Target, a phage integrase family protein from an unclassified Bartonella (possibly a single domain of it): MQPWLEEDIDKYYHKWHHGTHERIWIDVLLYTGLRRGDAVRIGWKDVTDNIIHLKTEKSQFKTDVFLPILPELAETLKIGPVGDETFICGKGRNKLVKESFGNLFREACNQAGIKKSAHGLRKLAATRAANAGATISQLKAIFGRTEDSMASLYTKTADKKHLAIEAIKKLQKSSG

Starting binder, a 63-residue minibinder: MSKLKMTKKELIFLLQRIHGSFGKENNEKEDNGEPLSDEEIEEGRRVQKKFNKVVDAIEKLPD

This is the structural model for those sequences.
């Protein structure tokens, strides 16, 4: 298994700039943490007050997920190209079948010189959240419960200086 | 066939179902964190190139 590193993201972005379909594909995956089967289904129809709301495929459409649209994703979606119904789309603004999208995303990675998968993007998203100070409870709310996944995040070397600085800032009275 | 009874979007959707079946094992390996061999990658790239050419041709057709 090969997790994505931040330099892999930079490499992908060098190949696939804003205004390409391939930029939309990775930014939706990265900034939502969604699996491919869910990522291909969301669009503006699922957004209320800047929050994406969906029921996940893995839960057989029973579990609700609420995902605020982060500024980086908002910029990418504003530039486009987005589809008629979904953010992720093909050249004709058409929805993509999740298995076909899997093949397409793999090729986009290959063209950027990256032999890594969408699976590894969820791990990078979780790592970013942990480095920003997310609690175990918050990670479980976003990425679900897996003992191995949580253990891996907390056994990795994190930037302890950065995390300590951010944690201490939470002792400040909110200026609110 | 000078006149098809289906839209470009419908045709591309059907082709995506076929395209997805060619990559099914690779997608499953990736979901399980299992690496693909160089041979699997190159075969997938050959199929992807052909799929892309067909989609491009279909997009150029009149609606």
């Amino acid at each position: 298994m090969q997790p994505w590193l931040e330099e892999d993201i930079d490499k992908y972005y060098h190949k696939w700039h804003h205004g390409t379909h391939e930029r939309i594909w990775i930014d939706v995956l990265l900034y939502t943490g969604l699996r491919r089967g869910d990522a291909v289904r969301i669009g503006w129809k699922d957004v209320t007050d800047n929050i994406i709301h969906l029921k996940t495929e893995k839960s057989q459409f029973k579990t609700d997920v609420f995902l605020p649209i982060l500024p980086e994703l908002a910029e990418t979606l504003k530039i486009g190209p987005v589809g008629d119904e979904t953010f992720i789309c093909g050249k004709g603004r058409n929805k993509l079948v999740k298995e076909s999208f899997g093949n397409l995303f793999r090729e986009a990675c290959n063209q950027a010189g990256i032999k890594k998968s969408a699976h590894g993007l969820r791990k990078l998203a979780a790592t970013r959240a942990a480095n920003a100070g997310a609690t175990i409870s918050q990670l479980k709310a976003i990425f679900g419960r897996t003992e191995d996944s949580m253990a891996s995040l907390y056994t990795k070397t994190a930037d302890k200086k950065h995390l300590a600085i951010e944690a201490i800032k939470k002792l400040q009275k909110s200026s609110g | 066939m000078s006149k098809l009874k289906m839209t470009k979007k419908e045709l591309i959707f059907l082709l995506q179902r076929i395209h997805g079946s060619f990559g099914k094992e690779n997608n499953e390996k990736e979901d399980n964190g299992e690496p693909l061999s160089d041979e699997e990658i190159e075969e997938g790239r050959r199929v992807q190139k052909k799929f892309n050419k067909v989609v491009d041709a279909i997009e150029k057709l009149p609606d």

The modelled site centred on a target helix running through S100, N103, L104, R106, E107 and N110, flanked by loops carrying K91 to V97 and K115 to S117, with R36 and H119 nearby. The binder met this largely polar, basic surface with two helices and the loop between them. All structures and binding effects described here were computed, and none was measured in an experiment. The starting design served as the first lead.

## Variant 1: N27E

N27, in the binder's first helix, hydrogen-bonded to target R106 and the E99 backbone, packed against R36 and G102, and bonded to R36 through its own backbone. With glutamate there, predicted affinity fell sharply. E27 formed a salt bridge with target R36 but lost the other partners, and binder E30 lost its own bridge to R36. Glutamate is longer and cannot donate a side-chain hydrogen bond, so it probably could not reproduce the amide's network.

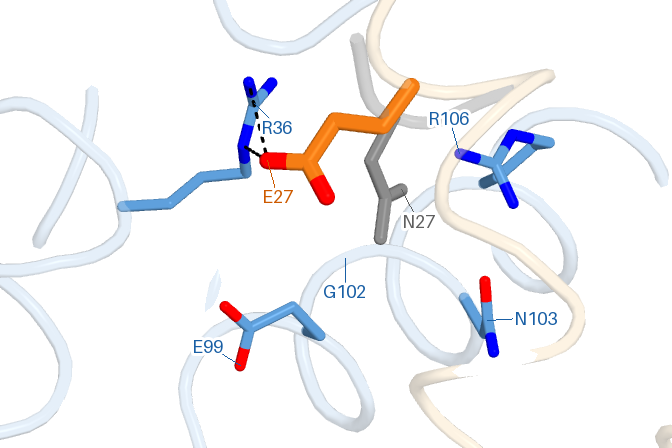
N27E beside target R36, E99, G102 and R106, with the old side chain gray, the new one orange and target residues blue. Each close-up shows one of several predicted models, with close polar atoms joined by dashes; only those that persist from model to model count as bonds in the text.

## Variant 2: L36N

L36, in the binder's loop, rested against target R106. The edit was predicted to impair binding. N36 only grazed that arginine, and although binder N26 moved against it, binder D31 lost its backbone bond to target H119. An arginine has a long hydrocarbon stem, which leucine probably covered better than a small polar residue could.

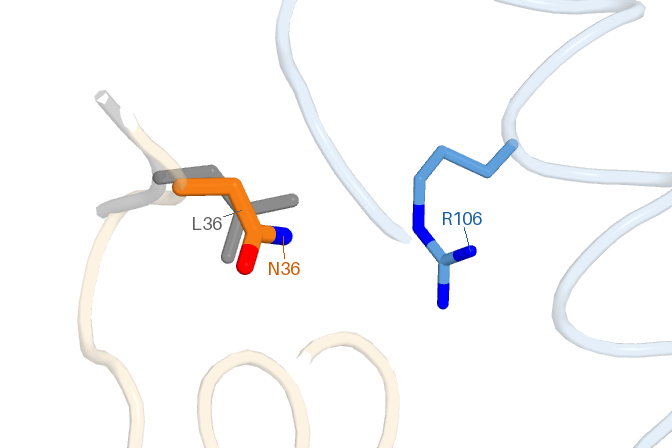
L36N near target R106.

## Variant 3: R45E

In the binder's second helix, R45 formed a salt bridge with target E107 and packed against both it and N110. Reversing the charge gave a poorer predicted binder. E45 sat close to target E107, so an attraction had likely become a repulsion.

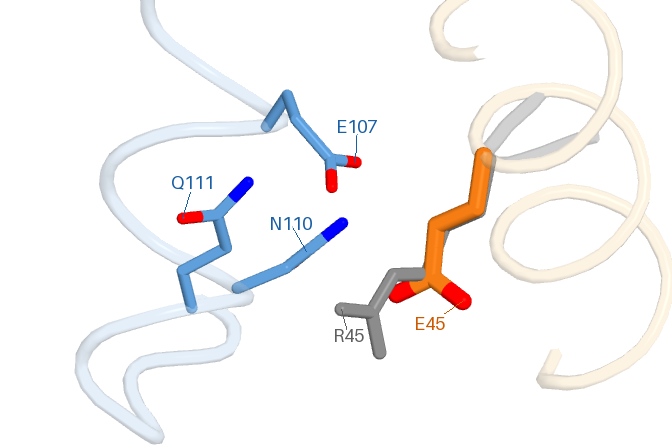
R45E with target E107, N110 and Q111.

## Variant 4: H19L+N26Y+N27L

All three edits lay in the first helix. Binder H19 hydrogen-bonded to target S100 and N103, N26 brushed target R106, and N27 held its network around target R36, E99 and R106. The combination was computed to be strongly unfavorable. No reliable bound structure emerged. Removing polar side chains from a polar patch was a plausible cause, but the edits could not be judged separately.

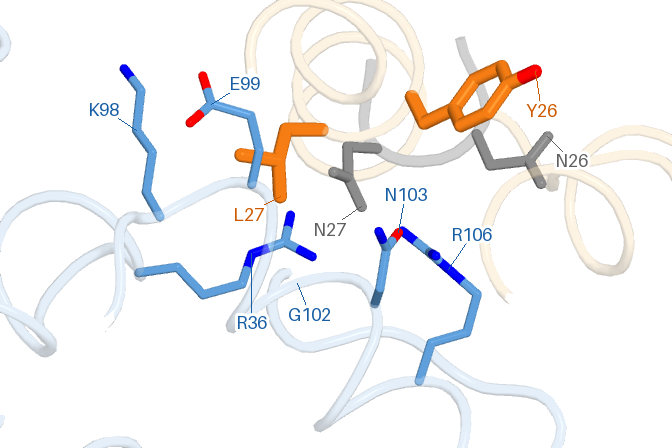
N27L and N26Y among target R36, E99, N103 and R106.

## Variant 5: H19Y+N27T+R45M

Here the edits replaced binder H19, bonded to target S100 and N103; N27, bonded to target R36, E99 and R106; and R45, paired with target E107. Predicted affinity dropped steeply. Y19 still bonded to target N103 but merely packed against S100, T27 kept just the backbone bond to R36, and M45 hardly reached E107. Polar contacts thinned at every edited position, and the cost may have been shared.

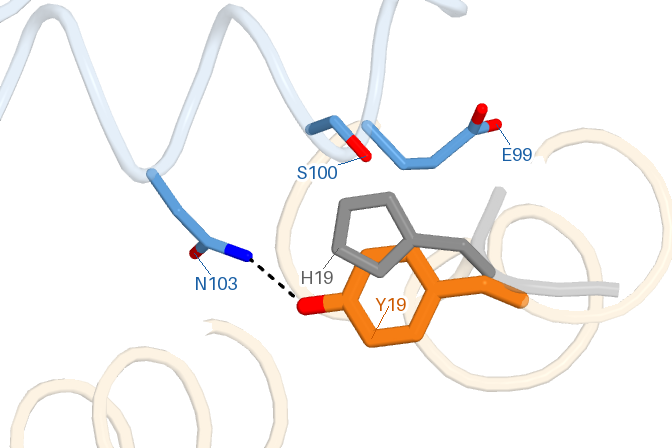
H19Y near target E99, S100 and N103, with the old binder laid onto the new pose.

## Variant 6: Q48D

Q48, in the binder's second helix, lay against target L104 and E107. Aspartate was predicted to improve binding, and this variant became the current lead. D48 packed against target N103, while binder H19 and F51 both gained contact with target L104. The shorter side chain may have let them close around that leucine, apparently outweighing the like charge now near target E107.

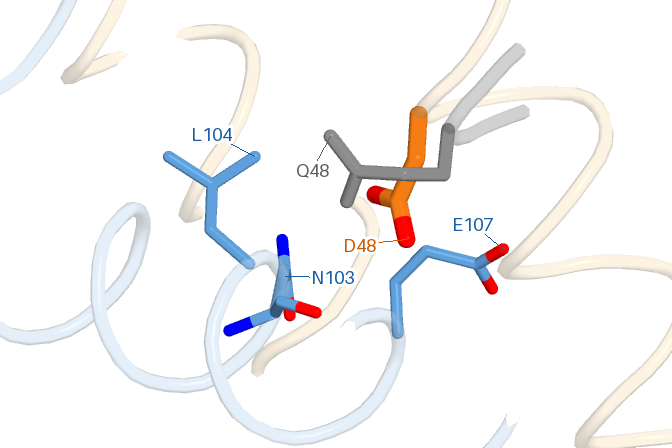
Q48D with target N103, L104 and E107.

## Variant 7: N27V+G44S+V47I

Binder N27 still bonded to target R36, E99 and R106, whereas G44 and V47, in the second helix, had no lasting contact with the target. This was a much poorer predicted binder than the current lead. S44 gained a hydrogen bond to target R106, and I47 made no stable contact. V27 kept the backbone bond to target R36 and the packing on G102 but lost its side-chain bonds, and binder H19 lost a bond to target N103. Given variant 1, position 27 was the likeliest cause, though it was not isolated here.

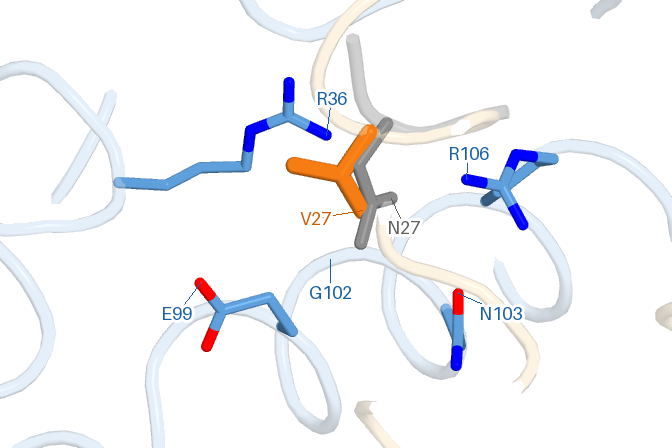
N27V with target R36, E99, G102 and R106.

## Variant 8: Q16D

From the binder's first helix, Q16 hydrogen-bonded to the target backbone at K95 and V97 and packed against L96, V97 and S100. The edit was computed to be unfavorable. D16 kept the bond to target V97 and added one to S100, but no longer reached K95. Binder F13 also left target V97, and binder H19 lost a bond to target N103. Glutamine's reach and its ability to donate hydrogen bonds probably suited this exposed backbone better.

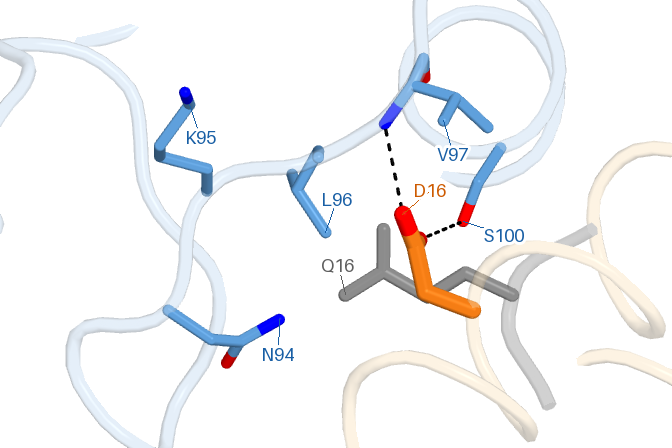
Q16D beside target K95, L96, V97 and S100.

## Variant 9: N27V

This time valine alone replaced binder N27, whose side chain bonded to target E99 and R106. Predicted affinity fell heavily, and the binder could not be placed with confidence. This edit was therefore sufficient for a loss like that of variant 7, presumably because valine's side chain cannot hydrogen-bond.

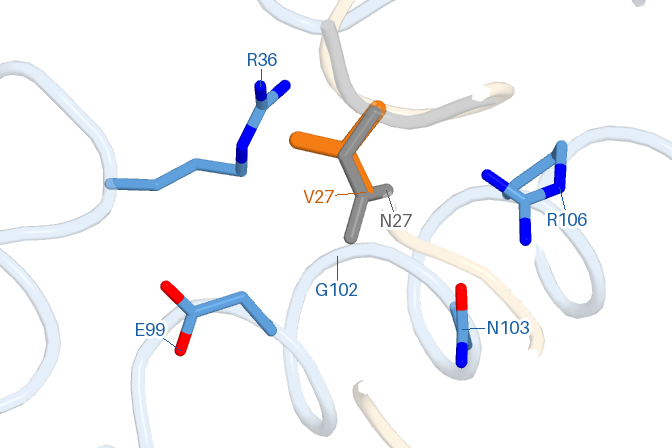
N27V among target R36, E99, G102, N103 and R106.

## Variant 10: Q16D+N27V+I41Y

Binder Q16 gripped the backbone of target K95 and V97, N27 bonded to target R36, E99 and R106, and I41, in the second helix, now only skimmed target N110 and K115. Together the edits were predicted to impair binding severely. There was no dependable structure to inspect. Since Q16D and N27V had each been unfavorable alone, the result said little about I41Y.

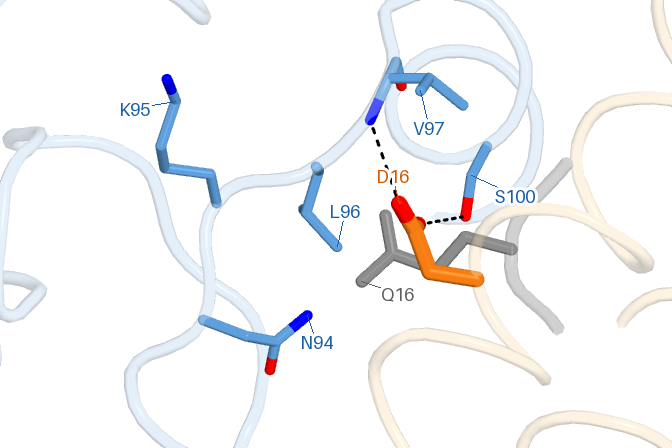
Q16D with target N94, K95, L96, V97 and S100.

## Variant 11: G23D+L36Q+D38N

Binder G23, in the first helix, lay just within reach of target N103 and R106. L36 leaned on target R106, and D38 formed a salt bridge with target K115. The result was a far poorer predicted binder, with no convincing bound arrangement. Added bulk at position 23, lost nonpolar packing at 36 and lost charge at 38 could each have contributed.

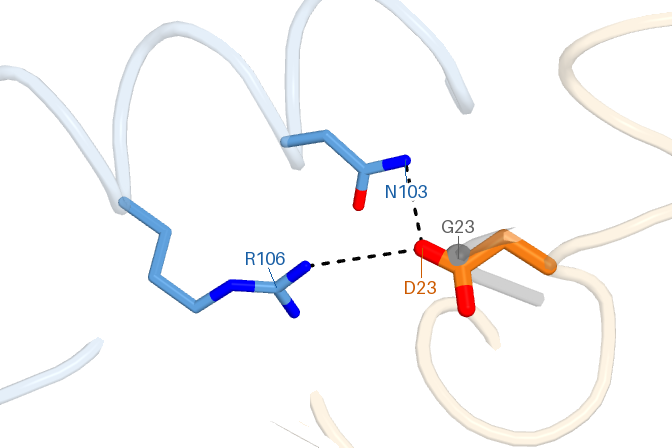
G23D near target N103 and R106.

## Variant 12: I41Y+G44S+E59M

These edits ran along the binder's second helix, where I41 grazed target N110 and K115, G44 had no regular partner, and E59 brushed target G92 and N94. Predicted affinity rose, and the variant became the current lead, with Q48D retained.

Y41 packed against target R106, N110 and K115, S44 hydrogen-bonded to R106, and M59 lay against K91 and G92. Binder N27 also gained a further bond to target R36. Tyrosine and methionine can cover the stems of basic side chains, while serine offers a hydroxyl with little bulk. Engaging underused surface probably explained the gain, though no edit could be credited individually.

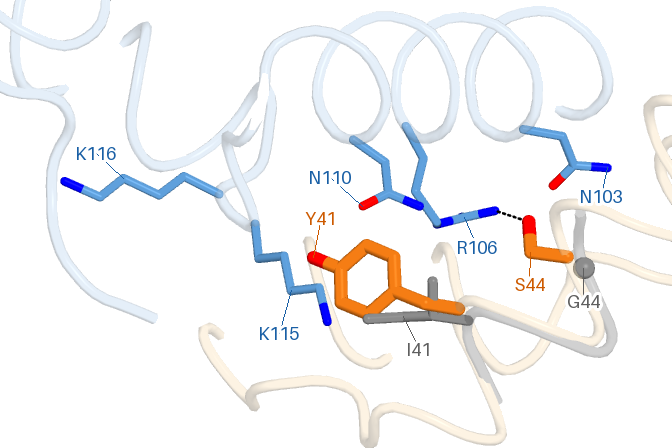
I41Y and G44S with target R106, N110 and K115.

## Variant 13: Q16L+H19F+L36M

Binder Q16 bonded to the target backbone at K95 and V97, H19 bonded to target S100 and N103 while touching L104, and L36 packed against target R106. The set was computed to be highly unfavorable and yielded no trustworthy complex. Leucine and phenylalanine could not supply the side-chain hydrogen bonds at 16 and 19, a likely cost, while the effect of L36M remained unknown.

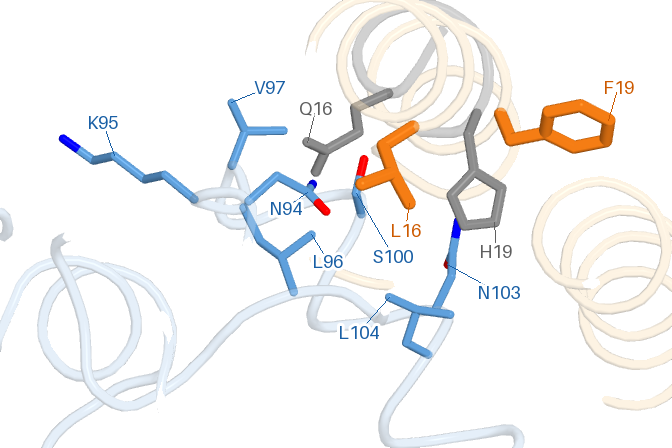
Q16L and H19F with target K95, V97, S100, N103 and L104.

## Variant 14: F13H

F13, in the binder's first helix, packed against target V97. Histidine left predicted affinity essentially unchanged, and the current lead was kept. H13 made only glancing contact with the valine, suggesting that this packing contributed little.

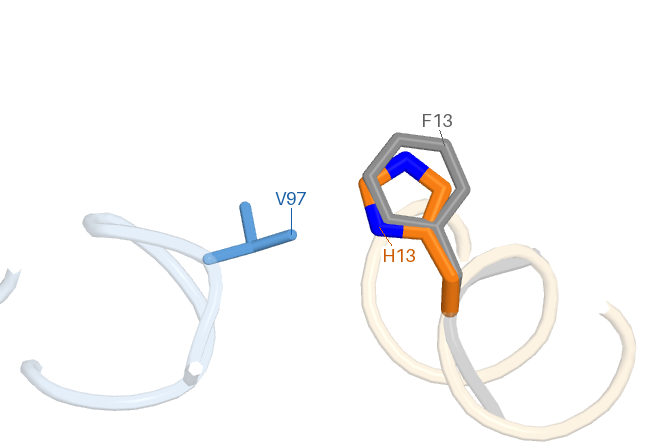
F13H beside target V97.

## Variant 15: D56S

Toward the end of the binder's second helix, D56 formed a salt bridge with target K91. The edit was computed to be roughly neutral and was not adopted. S56 had no persistent target contact. Salt bridges at an interface's edge often add little because water competes for both charges, which may have applied here.

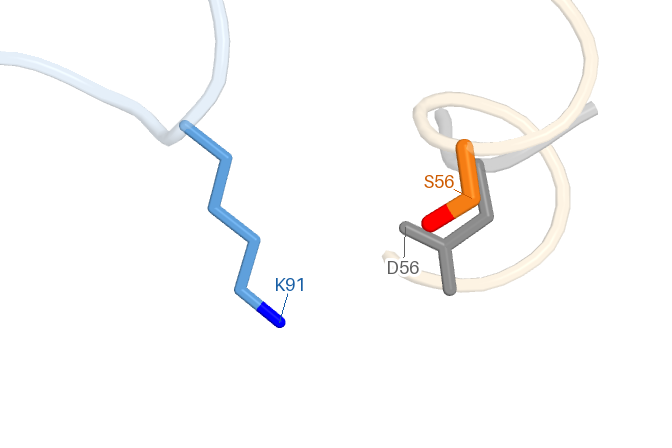
D56S near target K91.

## Variant 16: E30K+F51S+N52H

Binder E30 formed salt bridges with target R36 and R106 and touched S117. F51 packed against target L104, and N52 skimmed target K91 and L104. Predicted affinity fell a long way, and the modelled placement was uncertain. A lysine facing arginines would be expected to repel them, and serine would cover less of the leucine, but neither effect was tested alone.

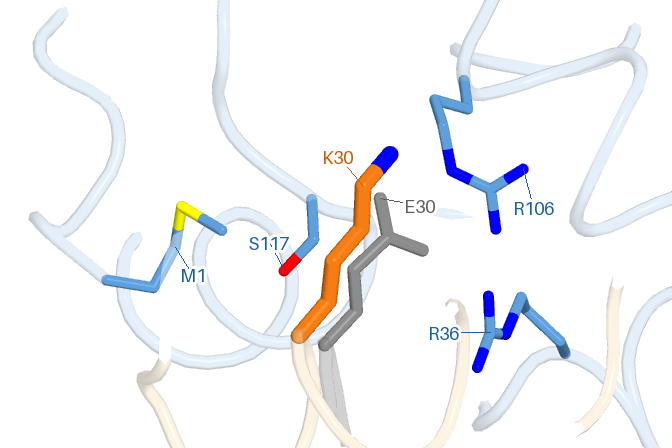
E30K with target R36, R106 and S117, the variant laid onto the earlier design's pose.

## Variant 17: N27D+D31G+D48E

Binder N27 bonded to target R36, E99 and R106, D31 formed a salt bridge with target R36, and D48 rested on target N103. These edits were predicted to impair binding greatly. D27 paired with target R36 and bonded to H119, abandoning E99 and R106. G31 made only slight contacts, and E48 packed against target N103 and E107. Binder E30 lost its bridge to target R36, and binder S44 its bond to target R106. As in variant 1, an acid at 27 seemed to disturb the network, although the other edits may have contributed.

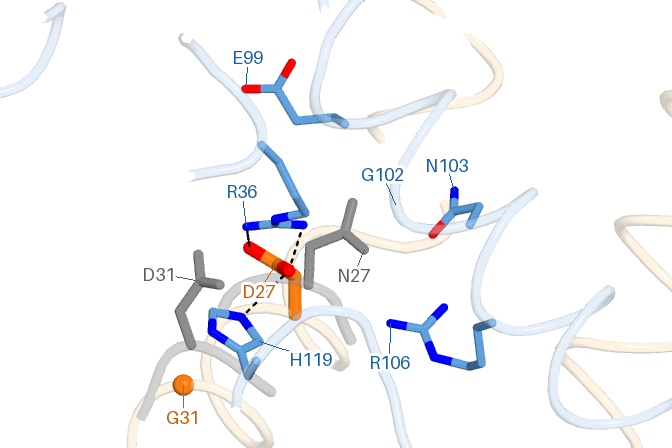
N27D and D31G with target R36, E99, R106 and H119.

## Variant 18: E34V

E34, in the binder's loop, made marginal contact with target M1. The variant was about as good a predicted binder as the current lead, which stayed in place. V34 did not engage the target, and a new bond from binder K9 to the target G92 backbone brought no evident benefit. Position 34 probably lay too far out to matter much.

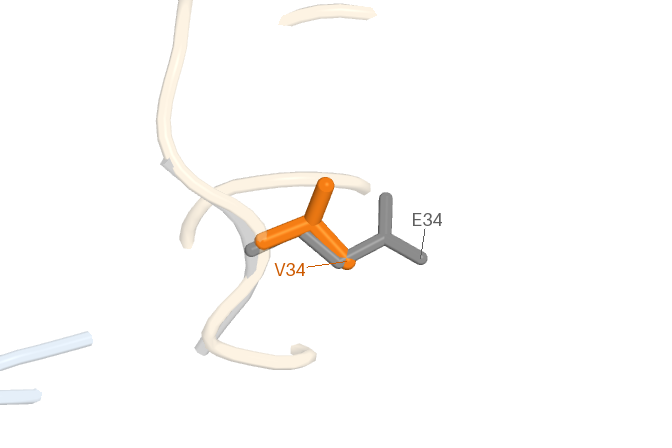
E34V, with no target residue close enough to be drawn.

## Variant 19: G23D

Binder G23 lightly touched target N103 and R106. On its own, aspartate there was computed to be very unfavorable. No credible bound structure was available to explain why, but glycine may have allowed a close approach that aspartate blocked, despite the nearby positive charge. This edit might also have accounted for the loss in variant 11.

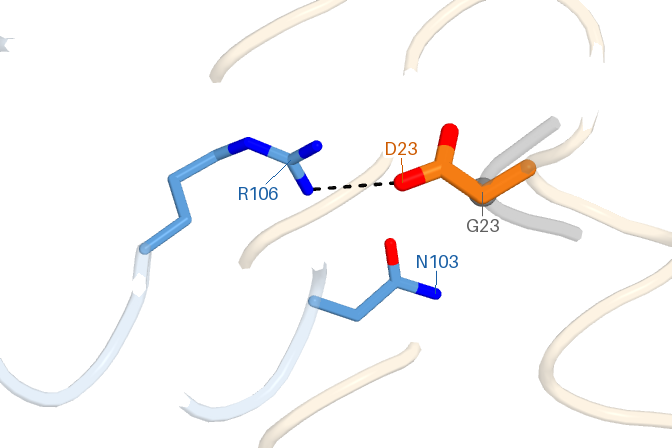
G23D beside target N103 and R106.

## The final design

The best design overall was variant 12, carrying I41Y+G44S+Q48D+E59M: MSKLKMTKKELIFLLQRIHGSFGKENNEKEDNGEPLSDEEYEESRRVDKKFNKVVDAIMKLPD

It was a much better predicted binder than the starting design, and its interface was modelled with confidence. All the retained edits lay in the second helix.

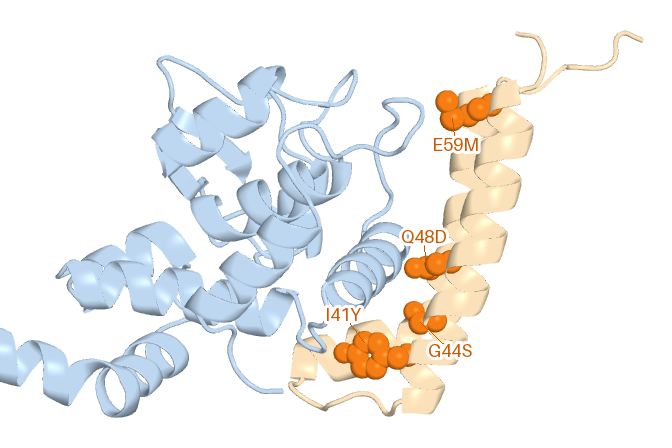
The whole final complex, with the target pale blue, the binder pale orange and side chains that differ from the start as orange spheres.

## What the predictions favored

In the first helix, the predictions favored precisely fitted polar side chains: asparagine at binder position 27 for target R36, E99 and R106, and glutamine at 16 for the backbone of target K95 and V97, together with glycine at 23. Histidine at 19, facing target S100 and N103, and acids at 30 and 31, facing the target's arginines, also appeared worth keeping, though they were changed only in combinations.

Further along the binder, the predictions favored leucine at 36 against target R106, arginine at 45 opposite target E107, and a short aspartate at 48, with F51 packing on target L104. Y41, S44 and M59 were favorable as a group, adding packing on the target's basic side chains and a hydrogen bond to its R106. Binder positions 13, 34 and 56 tolerated the substitutions tried.

The predictions argued against replacing N27, stripping hydrogen-bonding groups from the first helix, or putting an acid at 45. Although the site was largely basic, acids at binder positions 16, 23 and 27 were all computed to be unfavorable, so local fit and hydrogen bonding appeared to matter more than overall charge.